Q: What are the starting sequences?

A: The target is a DUF1801 domain-containing protein from Bacteroidota, or possibly one domain of it: MKTTLEAYYTKQPEAIRECLLALKAIVLRLDARITHVRKFQIPFFYLGNRKLAFLWVNRKKLLFGFVTDKSVLPQQEGTRKRNHFETIEINPDEDIPQEYIVARLQALITLYDECDGGMCQTAYPL

The binder is a 66-residue minibinder: NQEAEEASNEEERRMIKKAIKIVERLIDKGDKDVMRSMITYLILSAAIIDDEEGVKKLKKLLARVN

Here is the predicted structure of the unmutated complex.
Amino acid sequence: MKTTLEAYYTKQPEAIRECLLALKAIVLRLDARITHVRKFQIPFFYLGNRKLAFLWVNRKKLLFGFVTDKSVLPQQEGTRKRNHFETIEINPDEDIPQEYIVARLQALITLYDECDGGMCQTAYPL
Amino acid sequence: NQEAEEASNEEERRMIKKAIKIVERLIDKGDKDVMRSMITYLILSAAIIDDEEGVKKLKKLLARVN
Repeated sequence: MKTTLEAYYTKQPEAIRECLLALKAIVLRLDARITHVRKFQIPFFYLGNRKLAFLWVNRKKLLFGFVTDKSVLPQQEGTRKRNHFETIEINPDEDIPQEYIVARLQALITLYDECDGGMCQTAYPL
Repeated sequence: NQEAEEASNEEERRMIKKAIKIVERLIDKGDKDVMRSMITYLILSAAIIDDEEGVKKLKKLLARVN
């Protein structure tokens, strides 16, 4: 029996499915602690309790999302959100911007590890 | 802290509810590509803060413009 997460991938048209599976592999290879679950019908990647990334497909438009827990960053005036996200559009017919994705996610993982280890000089207790 | 996170999420849920009402008024008047982009952004915003009810309502709206 296929899980709901596996069903997400297998139901996609082939070009999109192959691209999504490549993105999944890129993210999961970054750190063994990363988990992958489907929540609200959206495939999320987590580092512990923190949402790290997500995939989005609608009308053949594919987005890769980066999620940042802003509690580990200096507070910014005018933004009080605990989580922030940004997306890039992925064209299944072009090369995945793997170096960009890896660099963005690796930097964030490192920041979380530094903050959780007490190395991060945040001005705010978490 | 935990209290500040909960307060921020509650404020965002209120903003999402207001945004849903705005989308409901504009959905038949607006450009479909613009409406899809706006609704998508709101779905993702709701999902990030675990607003299940917001996600459900917004997905129904997305289906109307797809």

Q: Where do they meet?

A: The binder's second helix lies across target strands bearing F44, F54, W56 and F85, while its third helix reaches target loop residue F40. Basic target residues, including K39, K51, R59, K70 and R80, surround this aromatic patch. All structures and binding effects here are computed, not measured.

Q: The starting binder is our working design. The first step mutates E to M at position 52 and N to L at position 66. E52 touches target F40, and N66 hydrogen-bonds to target N58 and rests against R59. Is predicted affinity enhanced?

A: No, it is greatly diminished. M52 still meets target F40, but L66 has no lasting partner and binder L62 leaves target W56. Losing the asparagine's hydrogen bond may loosen this end, though neither mutation is tested alone.

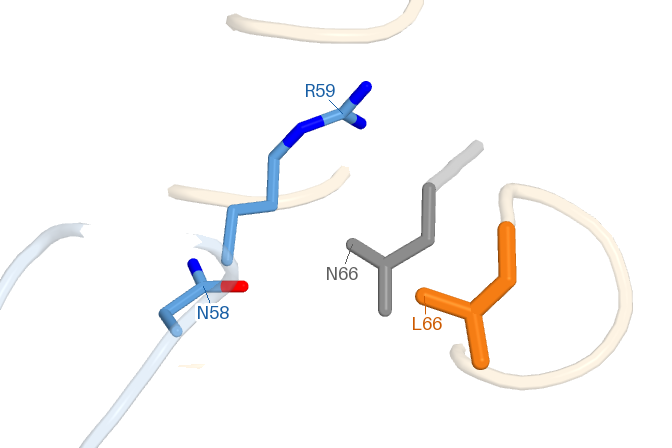
N to L at position 66 near target N58 and R59, with the old side chain grey, the new one orange and target residues blue. Here and below, any dashes link polar atoms that lie close in one sampled model; the text follows the consensus of the predictions, so the two can differ.

Q: Next come E to Y at position 52 and L to Y at position 62, which touch target F40 and W56 respectively. Would you expect a destabilised complex?

A: No, stability likely stays about the same, so the working design stands. Each tyrosine keeps its predecessor's aromatic partner, suggesting that these positions have room for a ring but gain little from one.

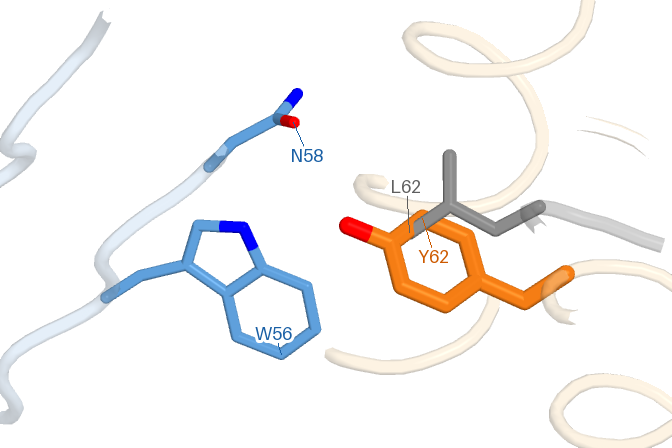
L to Y at position 62 near target W56 and N58.

Q: Take E to D at position 5 and L to W at position 44. E5 has no steady partner, while L44 sits among target F54, W56 and F85. Does this weaken the interaction?

A: Yes, the predicted interaction is far weaker, and no reliable bound arrangement emerges. Position 44 is the likelier cause, since tryptophan may overfill a space suited to leucine.

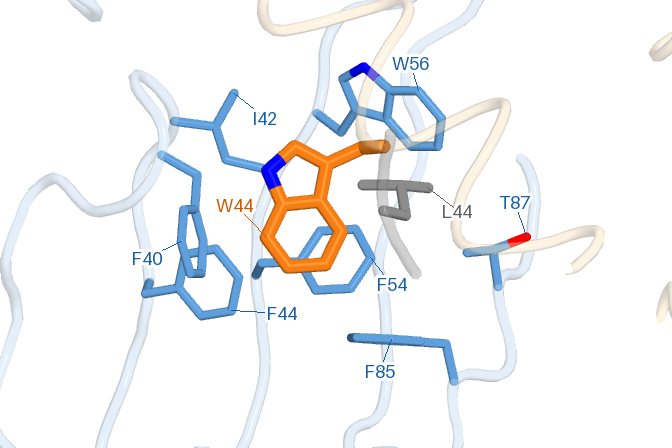
L to W at position 44 among target residues including F54, W56 and F85.

Q: What happens to binding with T to R at position 40 and Y to A at position 41? T40 touches target W56, and Y41 touches target F85.

A: It likely drops sharply, leaving the binder's placement uncertain. A long, charged arginine may fit poorly against the tryptophan, and alanine gives up a ring contact. Either could be responsible.

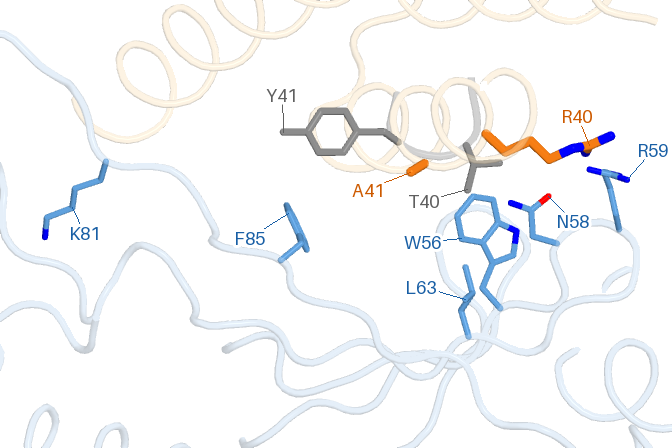
T to R at position 40 and Y to A at position 41, with target residues including W56 and F85.

Q: Consider S to E at position 8 and S to K at position 37. S8 only grazes target R80, K81 and R82, and S37 grazes target K61. Is predicted affinity enhanced?

A: No, it is comparable, and neither mutation is kept. E8 forms a salt bridge with target K70 and touches R80, but K37 puts positive charge beside target K61. The effects may cancel, or both may be small.

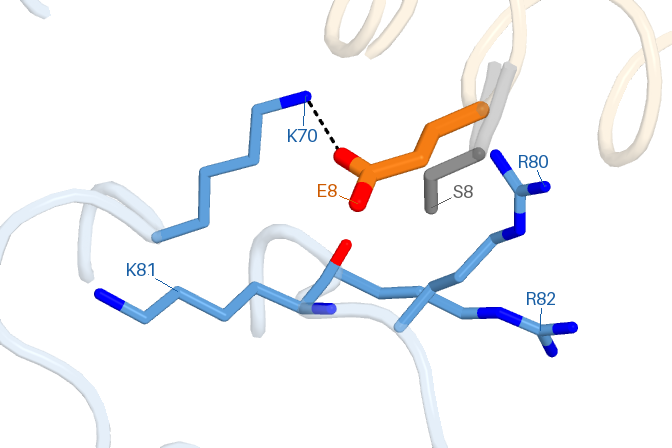
S to E at position 8 near target K70, R80, K81 and R82.

Q: Now E to Y at position 5, which lacks a steady partner, and L to D at position 44, amid target F54, W56 and F85. Would you expect destabilisation?

A: Yes, the complex is likely severely destabilised, with no dependable docking. Burying a carboxylate among aromatic rings is costly, which makes the aspartate the main suspect.

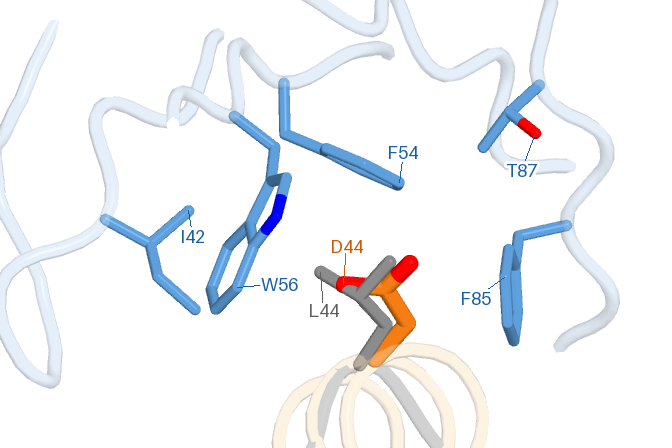
L to D at position 44, overlaid on the earlier design's pose, near target F54, W56 and F85.

Q: This step has S to D at position 8 and S to Y at position 45. S8 skims the target's R80 loop, and S45 skims target F85. Does the interaction weaken?

A: No, it is predicted to tighten, and this becomes the working design. Y45 lies against target N83 and F85, while D8 only brushes target K70, R80 and K81. Binder N9 and E12 gain polar bonds to target K70, and E12 also bonds to the backbone of target N83. The tyrosine plausibly extends the buried surface while the aspartate suits its basic surroundings, but their shares cannot be separated.

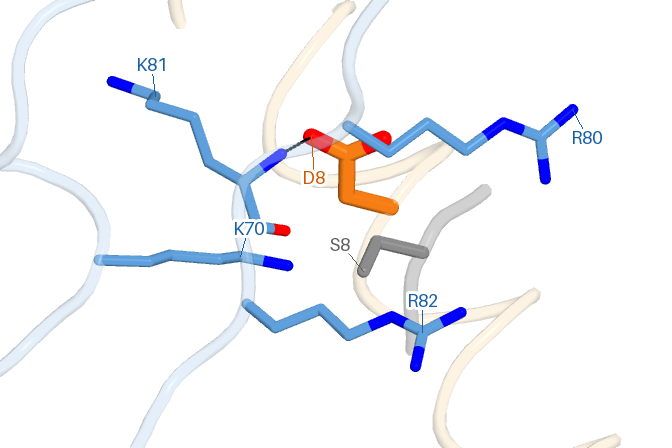
S to D at position 8 near target K70, R80, K81 and R82.

Q: What happens to binding with A to L at position 47 and I to N at position 48? A47 touches target F44. I48 contacts target F44, V67, N83 and F85, and its backbone hydrogen-bonds to target K51.

A: It likely falls steeply, and the binder finds no convincing position. Leucine may crowd a tight spot, while asparagine puts a polar group into a largely hydrophobic one.

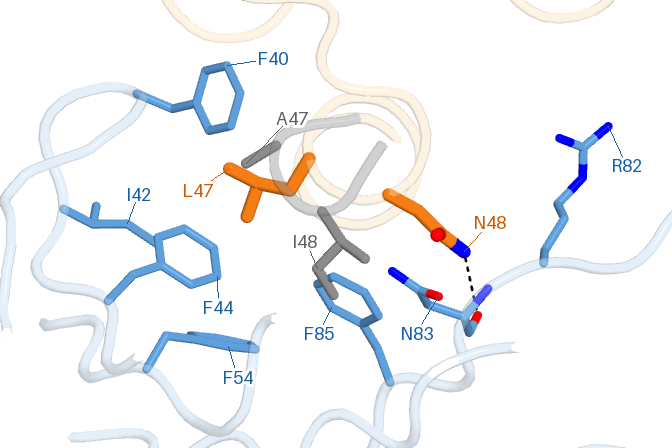
I to N at position 48 and A to L at position 47, with target residues including F44, N83 and F85.

Q: Then T to K at position 40 and K to R at position 59. T40 rests on target W56, and K59 hydrogen-bonds to the backbone of target F40. Is predicted affinity enhanced?

A: No, it is much diminished. K40 hardly reaches target W56 and N58, and binder R59 touches target Q41 but lacks the backbone bond. Together with the earlier arginine, this hints that position 40 dislikes long, basic side chains, though neither case is isolated.

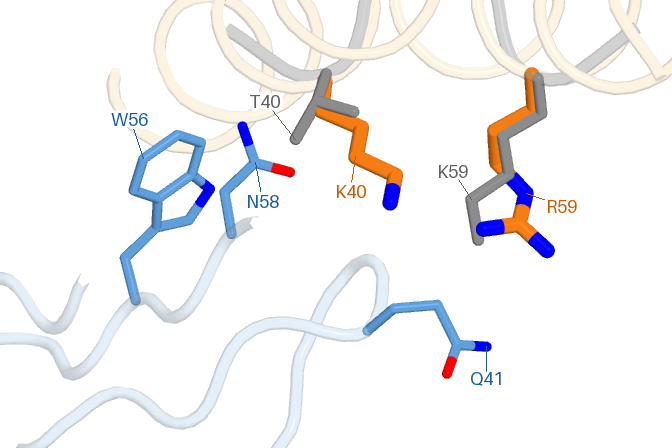
K to R at position 59 and T to K at position 40 near target Q41, W56 and N58, with the old binder overlaid on the new pose.

Q: How about D to Q at position 8 and V to I at position 55? D8 brushes target K70, R80 and K81, and V55 touches target F40. Would you expect destabilisation?

A: No, stability likely changes little, and the working design remains. Q8 contacts target R80 and hydrogen-bonds to the K81 backbone, while I55 keeps target F40. Position 8 apparently does not require a negative charge.

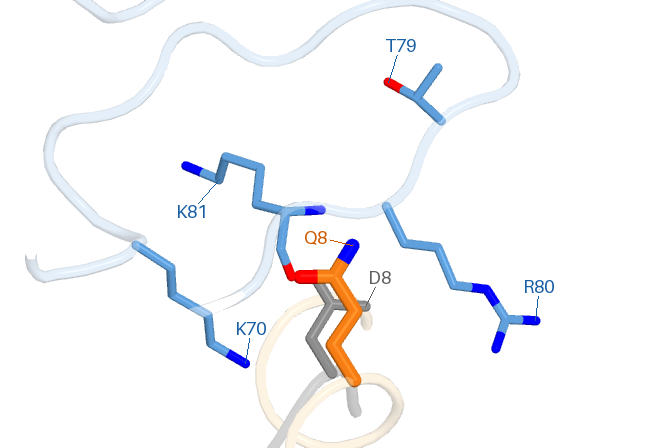
D to Q at position 8 near target K70, T79, R80 and K81.

Q: Take Y to M at position 41 and A to D at position 47, which touch target F85 and F44 respectively. Does the interaction weaken?

A: Yes, drastically in the prediction, which yields no trustworthy complex. Aspartate would press a charge against a hydrophobic surface, and methionine removes a ring beside target F85. Both may contribute.

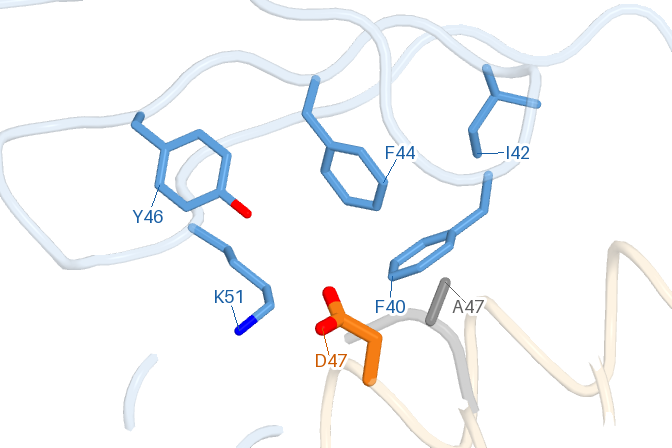
A to D at position 47 near target residues including F40, I42 and F44.

Q: What happens to binding with Y to H at position 41 and K to Y at position 59? Y41 meets target F85, and K59 bonds to the backbone of target F40.

A: It likely goes up, and both mutations enter the working design. H41 retains target F85. Y59 keeps the backbone hydrogen bond and adds contact with target Q41 and W56, while binder A47 regains target F40. Tyrosine's pairing of ring and hydroxyl is a plausible explanation, although the histidine may help too.

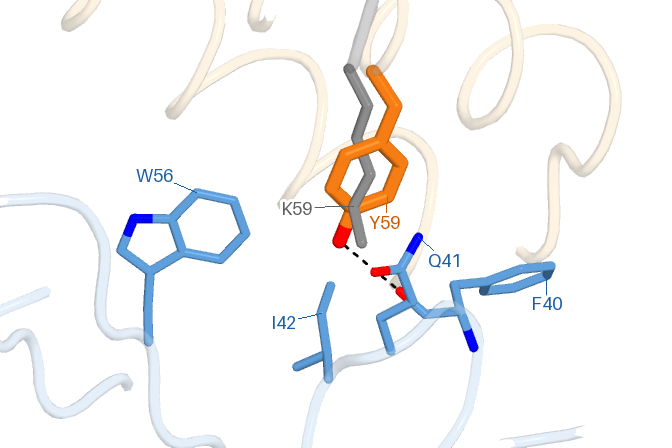
K to Y at position 59 near target F40, Q41, I42 and W56.

Q: Next are E to K at position 5 and S to K at position 37. E5 just grazes target K70, and S37 has no steady partner. Is predicted affinity enhanced?

A: No, it is comparable, so neither is adopted. K5 makes no lasting contact, and K37 again sits near the like charge of target K61. Binder E11 replaces D8 in a salt bridge with target R80. Both mutated positions seem peripheral.

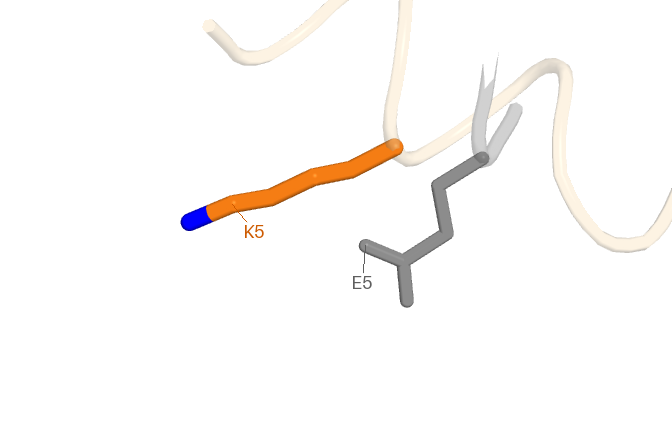
E to K at position 5, with the old binder overlaid on the new pose and no target residue close enough to draw.

Q: Consider L to I at position 44 and A to I at position 47. L44 contacts target F54, W56 and F85, and A47 contacts target F40 and F44. Would you expect destabilisation?

A: Yes, the complex is likely destabilised. I44 keeps the same partners and I47 adds target K39 and I42, but binder D50 loses its salt bridge with target K51. The branched side chains may shift the helix, so touching more residues need not mean fitting better.

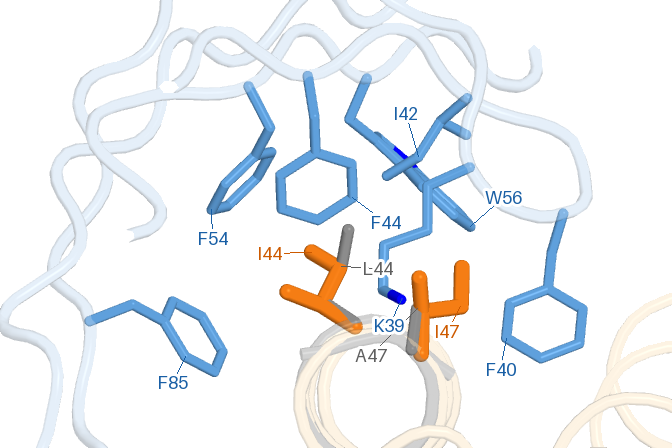
A to I at position 47 and L to I at position 44, with target residues including F40, F44, F54 and W56.

Q: Now A to R at position 47 and N to D at position 66. A47 adjoins target F40 and F44, while N66 bonds to target N58 and touches R59. Does the interaction weaken?

A: Yes, it is predicted to weaken greatly. R47 bonds to the target F40 backbone and extends to I42 and W56, and D66 trades its hydrogen bond for a salt bridge with target R59. However, binder I43, I48 and I49 each lose contact with a target residue, suggesting that the arginine wedges the helix away.

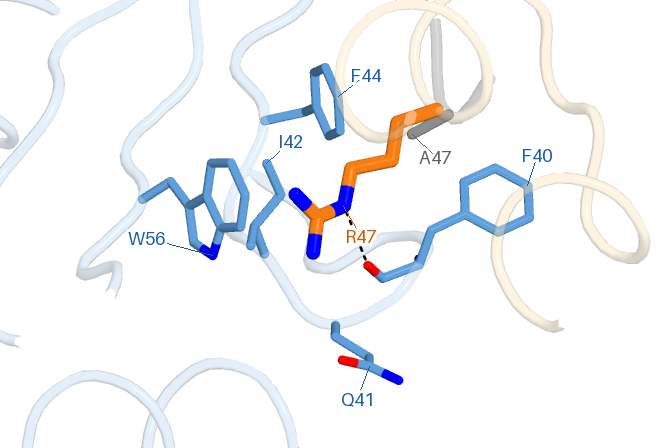
A to R at position 47 near target F40, Q41, I42, F44 and W56.

Q: What happens to binding with D to Y at position 8 and L to Y at position 44? D8 forms a salt bridge with target R80, and L44 nestles among target F54, W56 and F85.

A: It likely goes down a long way. Y44 keeps those partners and reaches target T87, while Y8 touches target K70 and R80 and bonds to the K81 backbone. Binder E12 loses its bonds to target K70 and N83. Either larger side chain could be disturbing the fit.

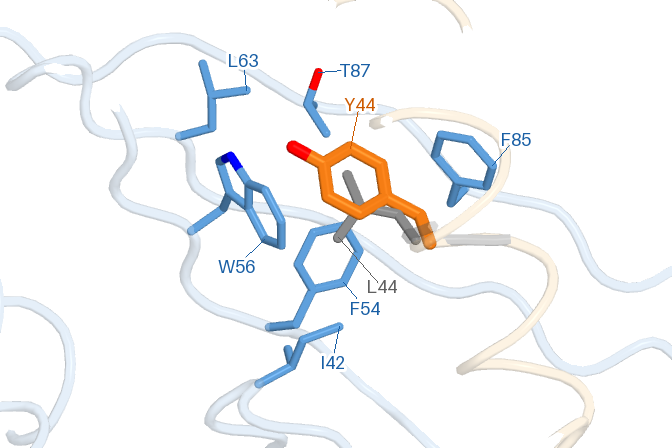
L to Y at position 44 among target residues including F54, W56, F85 and T87.

Q: Take D to G at position 50 and Y to V at position 59. D50 forms salt bridges with target K39 and K51. Y59 bonds to the target F40 backbone and touches Q41 and W56. Is predicted affinity enhanced?

A: No, it is diminished. G50 merely skims target F40, and V59 skims target Q41. Losing the salt bridges, the tyrosine's contacts or both probably explains the decline.

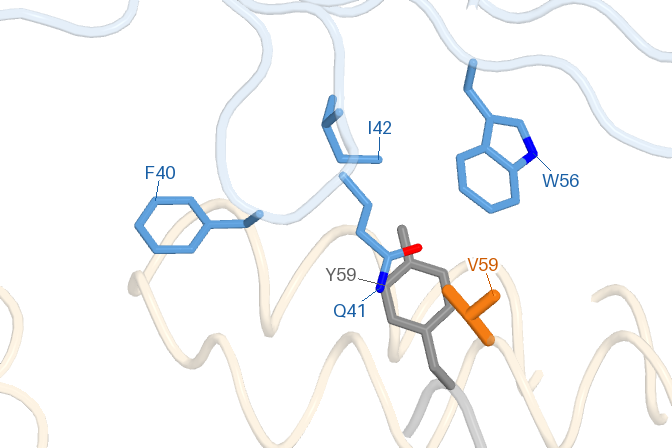
Y to V at position 59 near target F40, Q41, I42 and W56.

Q: Which design comes out best overall?

A: The one carrying S to D at position 8, Y to H at position 41, S to Y at position 45 and K to Y at position 59. It is predicted to bind far better than the start, with a confidently modelled interface: NQEAEEADNEEERRMIKKAIKIVERLIDKGDKDVMRSMITHLILYAAIIDDEEGVKKLYKLLARVN

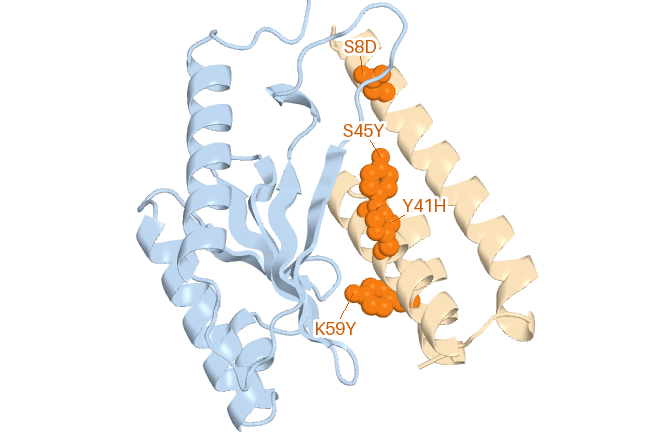
The final complex, with the target pale blue, the binder pale orange and side chains that differ from the start as orange spheres.

Q: What does this target want from a binder?

A: The predictions favour a closely fitted second helix on the aromatic patch: leucine at binder position 44, isoleucine at 48, small alanine at 47, compact threonine at 40, and rings at 41 and 45 against target F85. Tyrosine at 59 combines a backbone hydrogen bond with contact to target W56.

Around that core, they favour polar partners: binder D50 for target K39 and K51, E12 for target K70 and N83, N66 for target N58, and a modest polar or acidic residue at 8. Positions 37, 55 and 62 appear more forgiving.

Since mutations come in pairs, individual assignments remain inferences. The pattern argues against extra bulk or charge at 44 and 47, long basic residues at 40, and a polar residue at 48, even where a substitution offers new contacts.